Our target is uL1, a protein of the large ribosomal subunit, from Thermoprotei. The site is a patch of helices and loops where hydrophobic side chains lie among exposed backbone and charged residues.

Here is the target: MSLNLDAIIKAVTEAKAKAKKRRFKQTYELIVRFKDFDVKNQANRFNITIALPHPLQGKEPKVCVMATGAMVLAAKEAKADAILTREDIEKLAGNKKEIRRLANSFDYFVATPDLMVLIGRVMGQILGPRNKMPEVIQPNADIKAVIDRLKRSVRVRVKDQPQVMCKVGTEDMDPKQVAENIATVLDEILKRVRPEQLGDVSVKLTMGPPITFSPLTSK

And here is our starting point, a helical minibinder of 68 residues: MSLREAAYAFGEAMQEGYSPDETFYRFVREADSEEFAELYVDLLAEAQRKGATPEDALELVREYLARR

Predicted starting complex, target first:
Amino acid sequence: MSLNLDAIIKAVTEAKAKAKKRRFKQTYELIVRFKDFDVKNQANRFNITIALPHPLQGKEPKVCVMATGAMVLAAKEAKADAILTREDIEKLAGNKKEIRRLANSFDYFVATPDLMVLIGRVMGQILGPRNKMPEVIQPNADIKAVIDRLKRSVRVRVKDQPQVMCKVGTEDMDPKQVAENIATVLDEILKRVRPEQLGDVSVKLTMGPPITFSPLTSK
Amino acid sequence: MSLREAAYAFGEAMQEGYSPDETFYRFVREADSEEFAELYVDLLAEAQRKGATPEDALELVREYLARR
Repeated sequence: MSLNLDAIIKAVTEAKAKAKKRRFKQTYELIVRFKDFDVKNQANRFNITIALPHPLQGKEPKVCVMATGAMVLAAKEAKADAILTREDIEKLAGNKKEIRRLANSFDYFVATPDLMVLIGRVMGQILGPRNKMPEVIQPNADIKAVIDRLKRSVRVRVKDQPQVMCKVGTEDMDPKQVAENIATVLDEILKRVRPEQLGDVSVKLTMGPPITFSPLTSK
Repeated sequence: MSLREAAYAFGEAMQEGYSPDETFYRFVREADSEEFAELYVDLLAEAQRKGATPEDALELVREYLARR
């Protein structure tokens, strides 16, 4: 069993054709429903971050770097969306309103190990349940490569329904690029569920109708 | 509780289905010393690097401890 890229491309094309034009740039959303999947068993609730081959231009995730020393300059040169120093994090202690504002403003956080204990104690009560604890990076890591990867990433998680939903492209992208993003997500999902557990797989633009398709080859 | 026992407790929480982020947050809050807190940072980083699932959580811990 393998992915049928042509079927995916056709579904993406149809989703665009059936959507009305809007005054804003729409995004493609992939919806994967599961069958024979016990969502009440917490061990079945996977939560993964997937780097897509094609970024959602103009809709990229925002990345906040929490760093000290030479990493601060490197993060500025790499054009992080925000940079917080140890002093900045210390000033957040007890300020839940500001921590929630930060959690909502950025999709990903990145931090060096020396800050992680402080971050966990100051911000963990807010970041942890949101699955926004920072990705731990070494001080000598290539921060530009990390930021570039996160800028093309999506989170895929099972919550309280036996399904996942994630963004896989923008309205102005080539349908083949969107299909390659969808294939990447489906490949990662199939590492965690059996093919027979795939129910309906659909793609839609934000305000358009869903197009259900068969992503696997018939053999 | 020893560092070894703490590492396996961390892995057991992930095996039960708590995300690495939630496991880290809960464990680092209760760390008795910097040594335990640093252990939990290391385990979080390993879980992120390997893309830990509940099924492989204890193997992740075992491999981490074998390298020490």

Every structure and binding effect here is computed, not measured. We compare each design with the best so far, which we call the reference. Replacements are always in the binder, and because they come in groups, their individual roles are inferences.

## Design 1

We begin with R29K, E38Q and L44F. Of the old residues, only L44, on helix 3, steadily touches the target, at V136.

The modelled interaction gets stronger, and we keep all three. F44 now reaches the target's M116 and M133 as well, so its ring probably fills this hydrophobic patch better.

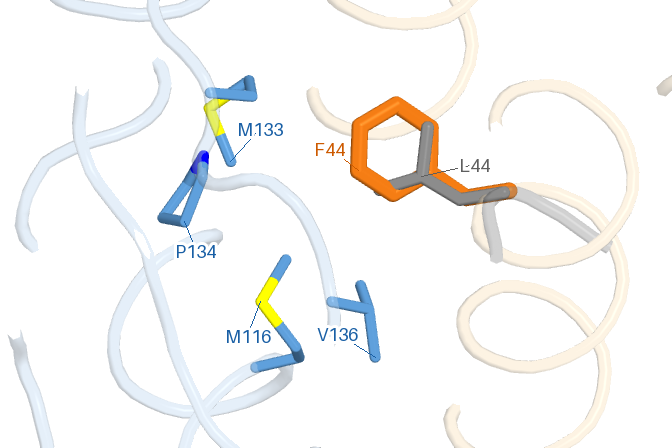
L44F, with the old side chain gray, the new one orange, and target M116, M133, P134 and V136 blue. Dashes in these pictures mark polar contacts in a single prediction; the discussion ignores those that don't recur across predictions.

## Design 2

Next come E22M, on helix 2, and T53M, in a loop. E22 only grazes the target's G128 and P129, and T53 has no steady partner.

Predicted affinity is higher, so both stay. M22 settles against that glycine and proline, while M53 lies against target R192. Flexible, nonpolar methionine plausibly suits both surfaces, since even arginine has a hydrocarbon stem.

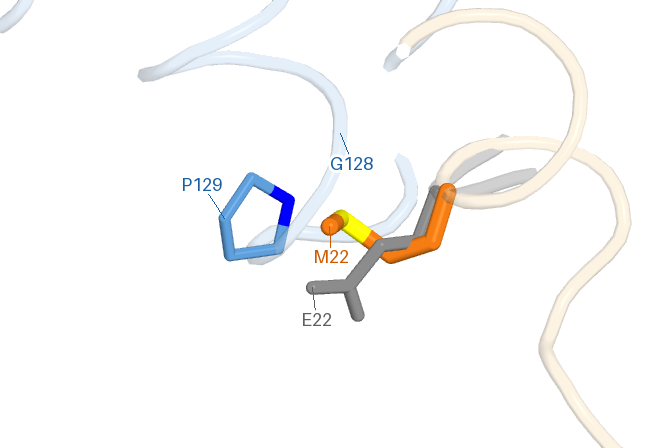
E22M beside target G128 and P129.

## Design 3

Now take Y25E with A52V. Y25, on helix 2, rests on the target's G124 and Q125; loop residue A52 makes no lasting contact.

The predicted loss is large, and the binder cannot be placed reliably. We have no new contacts to read, but swapping a broad ring for a charge may sacrifice packing.

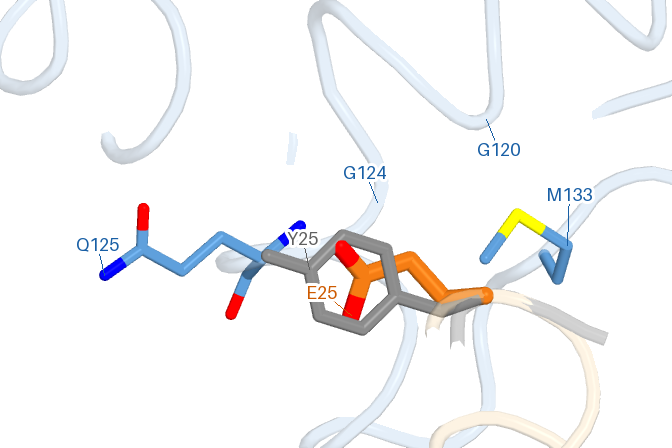
Y25E laid onto the reference pose, near target G120, G124, Q125 and M133.

## Design 4

Here we combine A9E, Y18F and D21N. A9 and Y18 lack steady contacts. D21, on helix 2, touches target G128, N131 and M133 and hydrogen-bonds to the backbone of K132 and M133.

This design is predicted to bind more weakly. F18 picks up target Q42, but N21 trades the backbone bonds for a bond to N131. Aspartate's charged oxygens may suit that backbone better than an amide does.

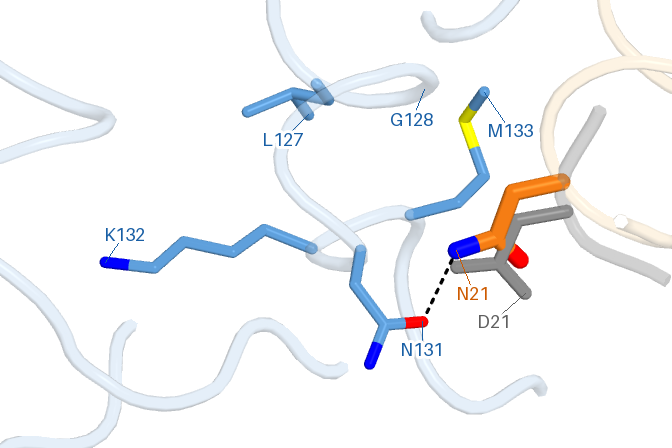
D21N beside target G128, N131, K132 and M133.

## Design 5

On helix 3, we try V41P and A45R. V41 sits against the target's P113 and M116, and A45 against V136.

The pair is computed to be highly unfavorable, with no dependable pose. Proline may distort the helix, and arginine may crowd a small hydrophobic contact.

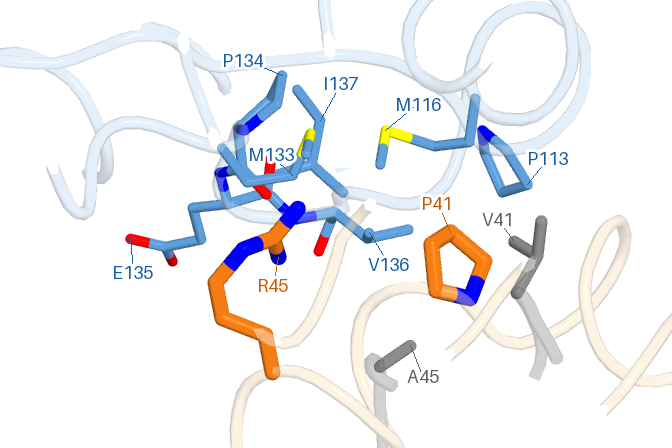
V41P and A45R laid onto the reference pose, near target P113, M116 and V136.

## Design 6

Consider Y25F, E34L and F44Y. Y25 covers target G124 and Q125, E34 on helix 3 forms a salt bridge with target R121, and F44 occupies the hydrophobic patch.

Predicted affinity is much lower. F25 keeps its neighbors, but L34 loses the bridge. Y44 hydrogen-bonds to the target backbone at M133 and P134 while giving up packing against M133, so burying a hydroxyl here may cost more than it returns.

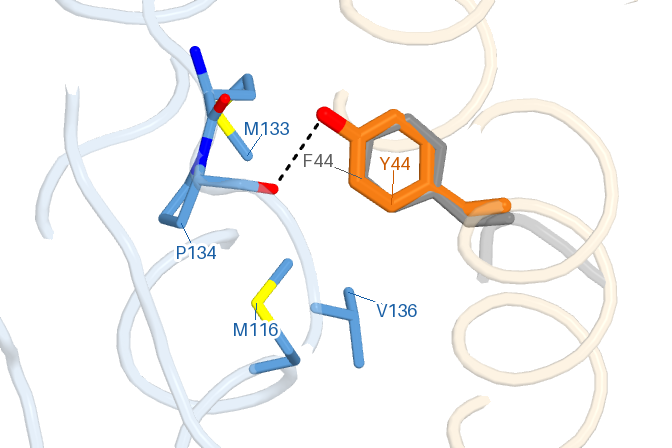
F44Y among target M116, M133, P134 and V136.

## Design 7

We turn to Q15A and G51R. Q15, on helix 1, has no regular partner, and loop residue G51 just brushes target R192.

This is a predicted gain, and both replacements join the reference. R51 bonds to the backbone of target T49 and pairs with E188, apparently outweighing the like charge of nearby R192. Elsewhere, binder G17 gains a backbone hydrogen bond to target Q42.

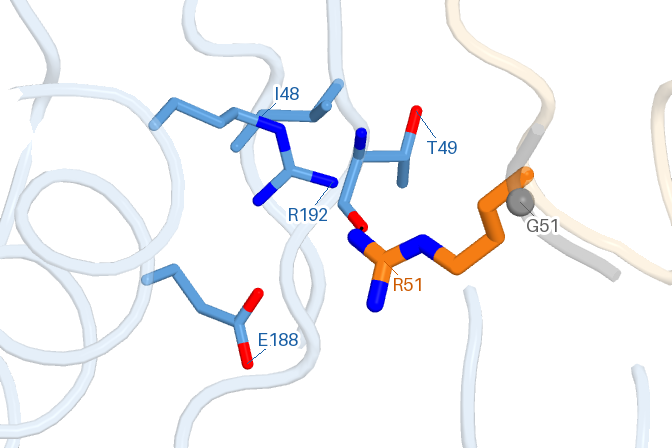
G51R with target I48, T49, E188 and R192.

## Design 8

What about D21N and Y25F together? D21 holds the target backbone at K132 and M133, while Y25 lies over G124 and Q125.

The modelled interaction gets much weaker. N21 again exchanges the backbone bonds for one to target N131, and binder G17 loses its bond, although binder E34 regains a lapsed salt bridge to target R121. F25 packs as tyrosine did, so the contacts reveal no cost for its missing hydroxyl, though there may be one.

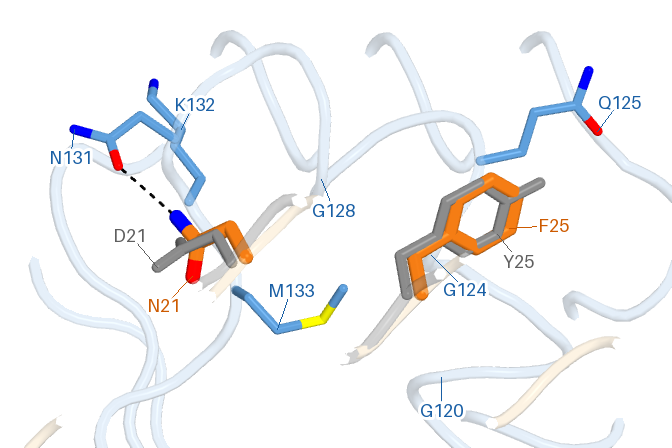
D21N and Y25F near target G124, Q125, N131, K132 and M133.

## Design 9

Now come Q48H and R51Y. Q48, on helix 3, touches target E135 and bonds to the backbone of P134 and V136. R51 engages target T49 and E188.

We see a large predicted loss and no trustworthy placement. Perhaps rigid rings cannot reproduce the polar contacts of these flexible side chains.

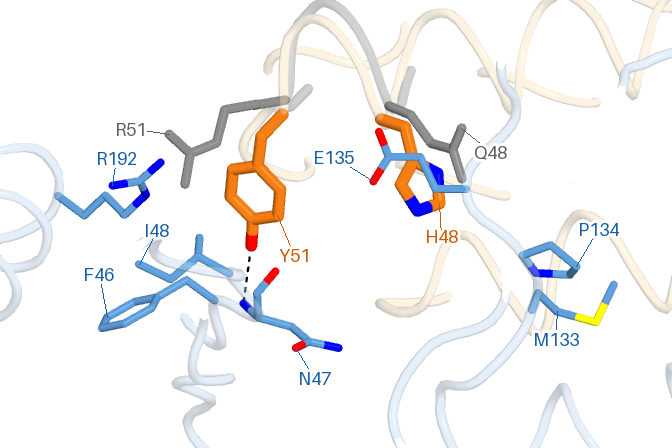
Q48H and R51Y near target I48, P134, E135 and R192.

## Design 10

Y18E and R68Q both fall outside the helices. Y18 skims target Q42, and R68, ending the chain, touches nothing consistently.

The design is predicted to bind more tightly and becomes the reference. The contacts are essentially unchanged and don't explain why.

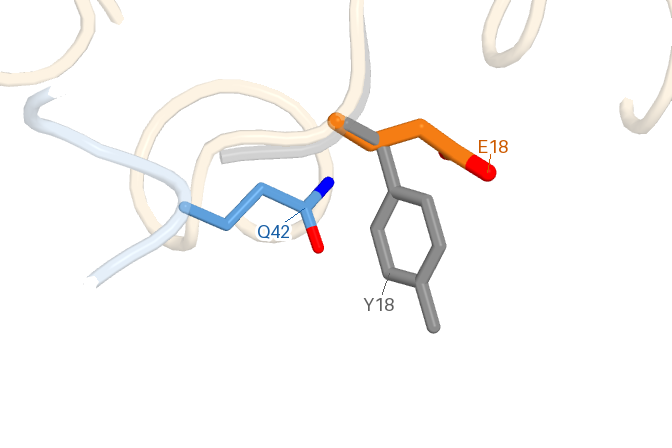
Y18E beside target Q42.

## Design 11

We pair G17L with V28R. The backbone of loop residue G17 bonds to target Q42. V28, on helix 2, nestles against target V117 and G120, and its backbone bonds to R121.

Predicted affinity is far lower, and the pose is uncertain. Arginine may be too large there, or repelled by R121, and the binder's loop may need glycine's flexibility.

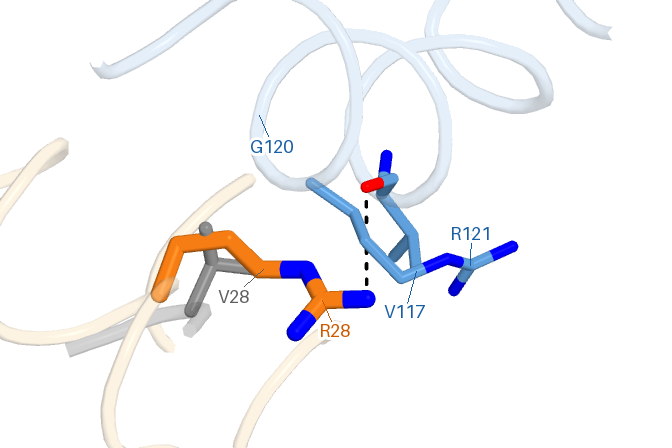
V28R near target V117, G120 and R121.

## Design 12

Next are M22V and P54R. M22 covers target G128 and P129, and P54, on helix 4, meets target A43.

Together they are computed to be strongly unfavorable. The shorter valine no longer reaches P129. R54 bonds to the backbone of target R45, but binder R51 loses its bond to target T49, suggesting that the proline helps position the preceding loop.

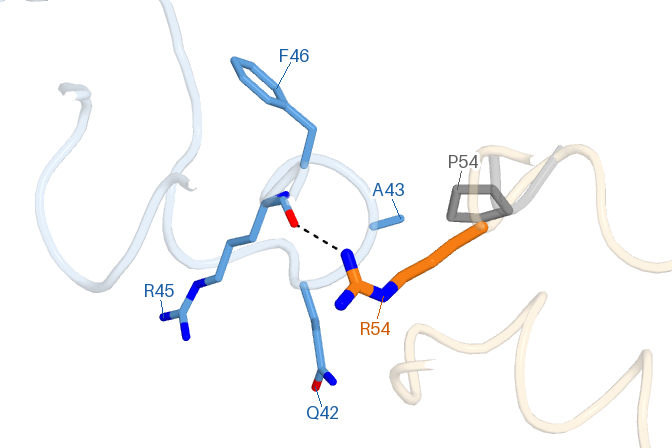
P54R with target Q42, A43, R45 and F46.

## Design 13

This design carries D21N, A31G and Q48S. D21 and Q48 both grip the target backbone, and loop residue A31 bonds through its own backbone to target R121.

It is predicted to bind far more weakly, with no reliable pose. Disturbing both backbone anchors at once is a plausible cause, though glycine could also loosen the binder.

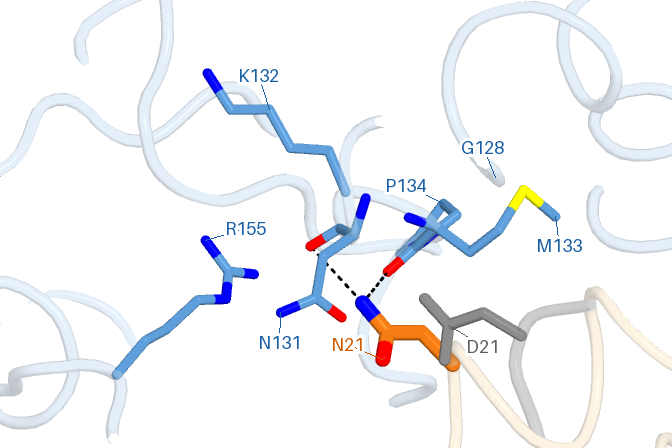
D21N near target N131, K132 and M133.

## Design 14

Now we try R51Q and P54Y. R51 links to target T49 and E188, while P54 leans on target A43.

The result is a predicted loss. Q51 keeps the T49 bond and touches target I48, but forfeits the salt bridge. Y54 shifts to target Q42, which loses its bond to binder G17. Either lost interaction could matter.

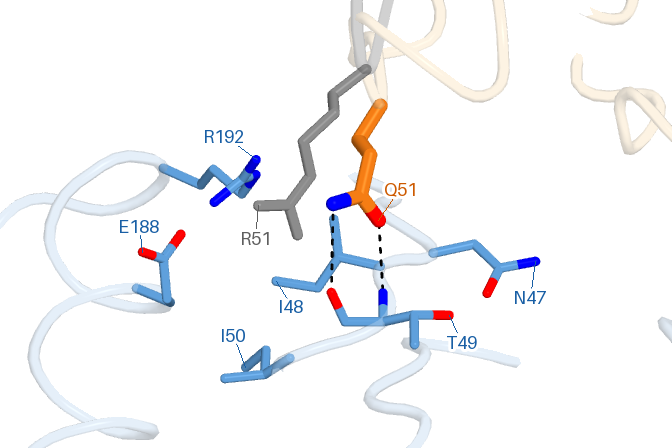
R51Q beside target I48, T49, E188 and R192.

## Design 15

Take Y25H and V41I. Y25 lies on target G124 and Q125, and V41 on target P113 and M116.

The modelled interaction gets weaker. H25 keeps its neighbors and adds a bond to the backbone of target G120, but I41 loses P113, and binder A37 leaves target V117. The extra bulk may nudge helix 3 out of place.

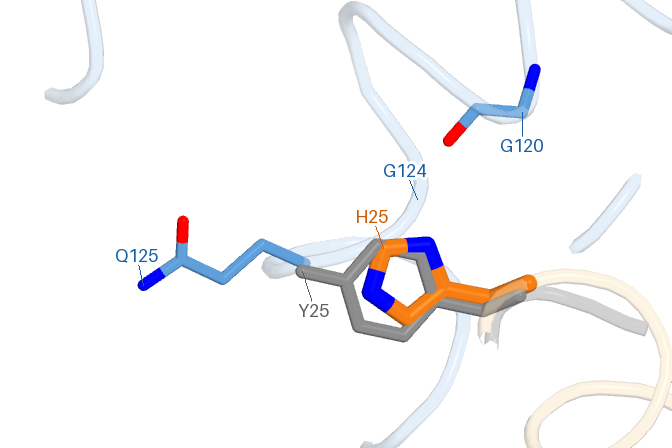
Y25H with target G120, G124 and Q125.

## What the target wants

The best overall is design 10, with far higher predicted affinity than the start and a confidently modelled interface. It carries Q15A, Y18E, E22M, R29K, E38Q, L44F, G51R, T53M and R68Q.

Its sequence is: MSLREAAYAFGEAMAEGESPDMTFYRFVKEADSEEFAQLYVDLFAEAQRKRAMPEDALELVREYLARQ

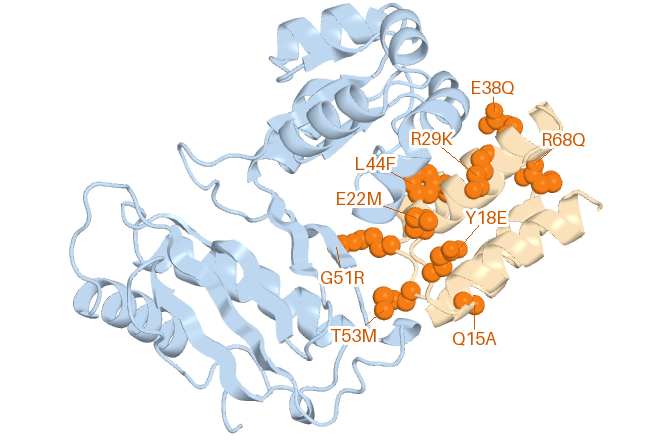
The final complex, with the target pale blue, the binder pale orange, and side chains that differ from the start as orange spheres.

So what do the predictions favor? First, close nonpolar packing. They favor phenylalanine at binder position 44 against the target's M116, M133 and V136, supported by the binder's F24 and its compact V28, A37, V41 and A45. Around these, they favor tyrosine at 25, methionines at 22 and 53, and proline at 54.

Second, they favor polar side chains that grip the target's backbone: aspartate at 21, glutamine at 48, and arginine at 51, which also pairs with target E188.

Remembering that no replacement is tested alone, the predictions argue against proline within helix 3, charges at the packing positions 25, 28 and 45, and a hydroxyl at 44. They also warn against seemingly mild swaps such as D21N, because a new hydrogen bond need not repay the contacts it displaces.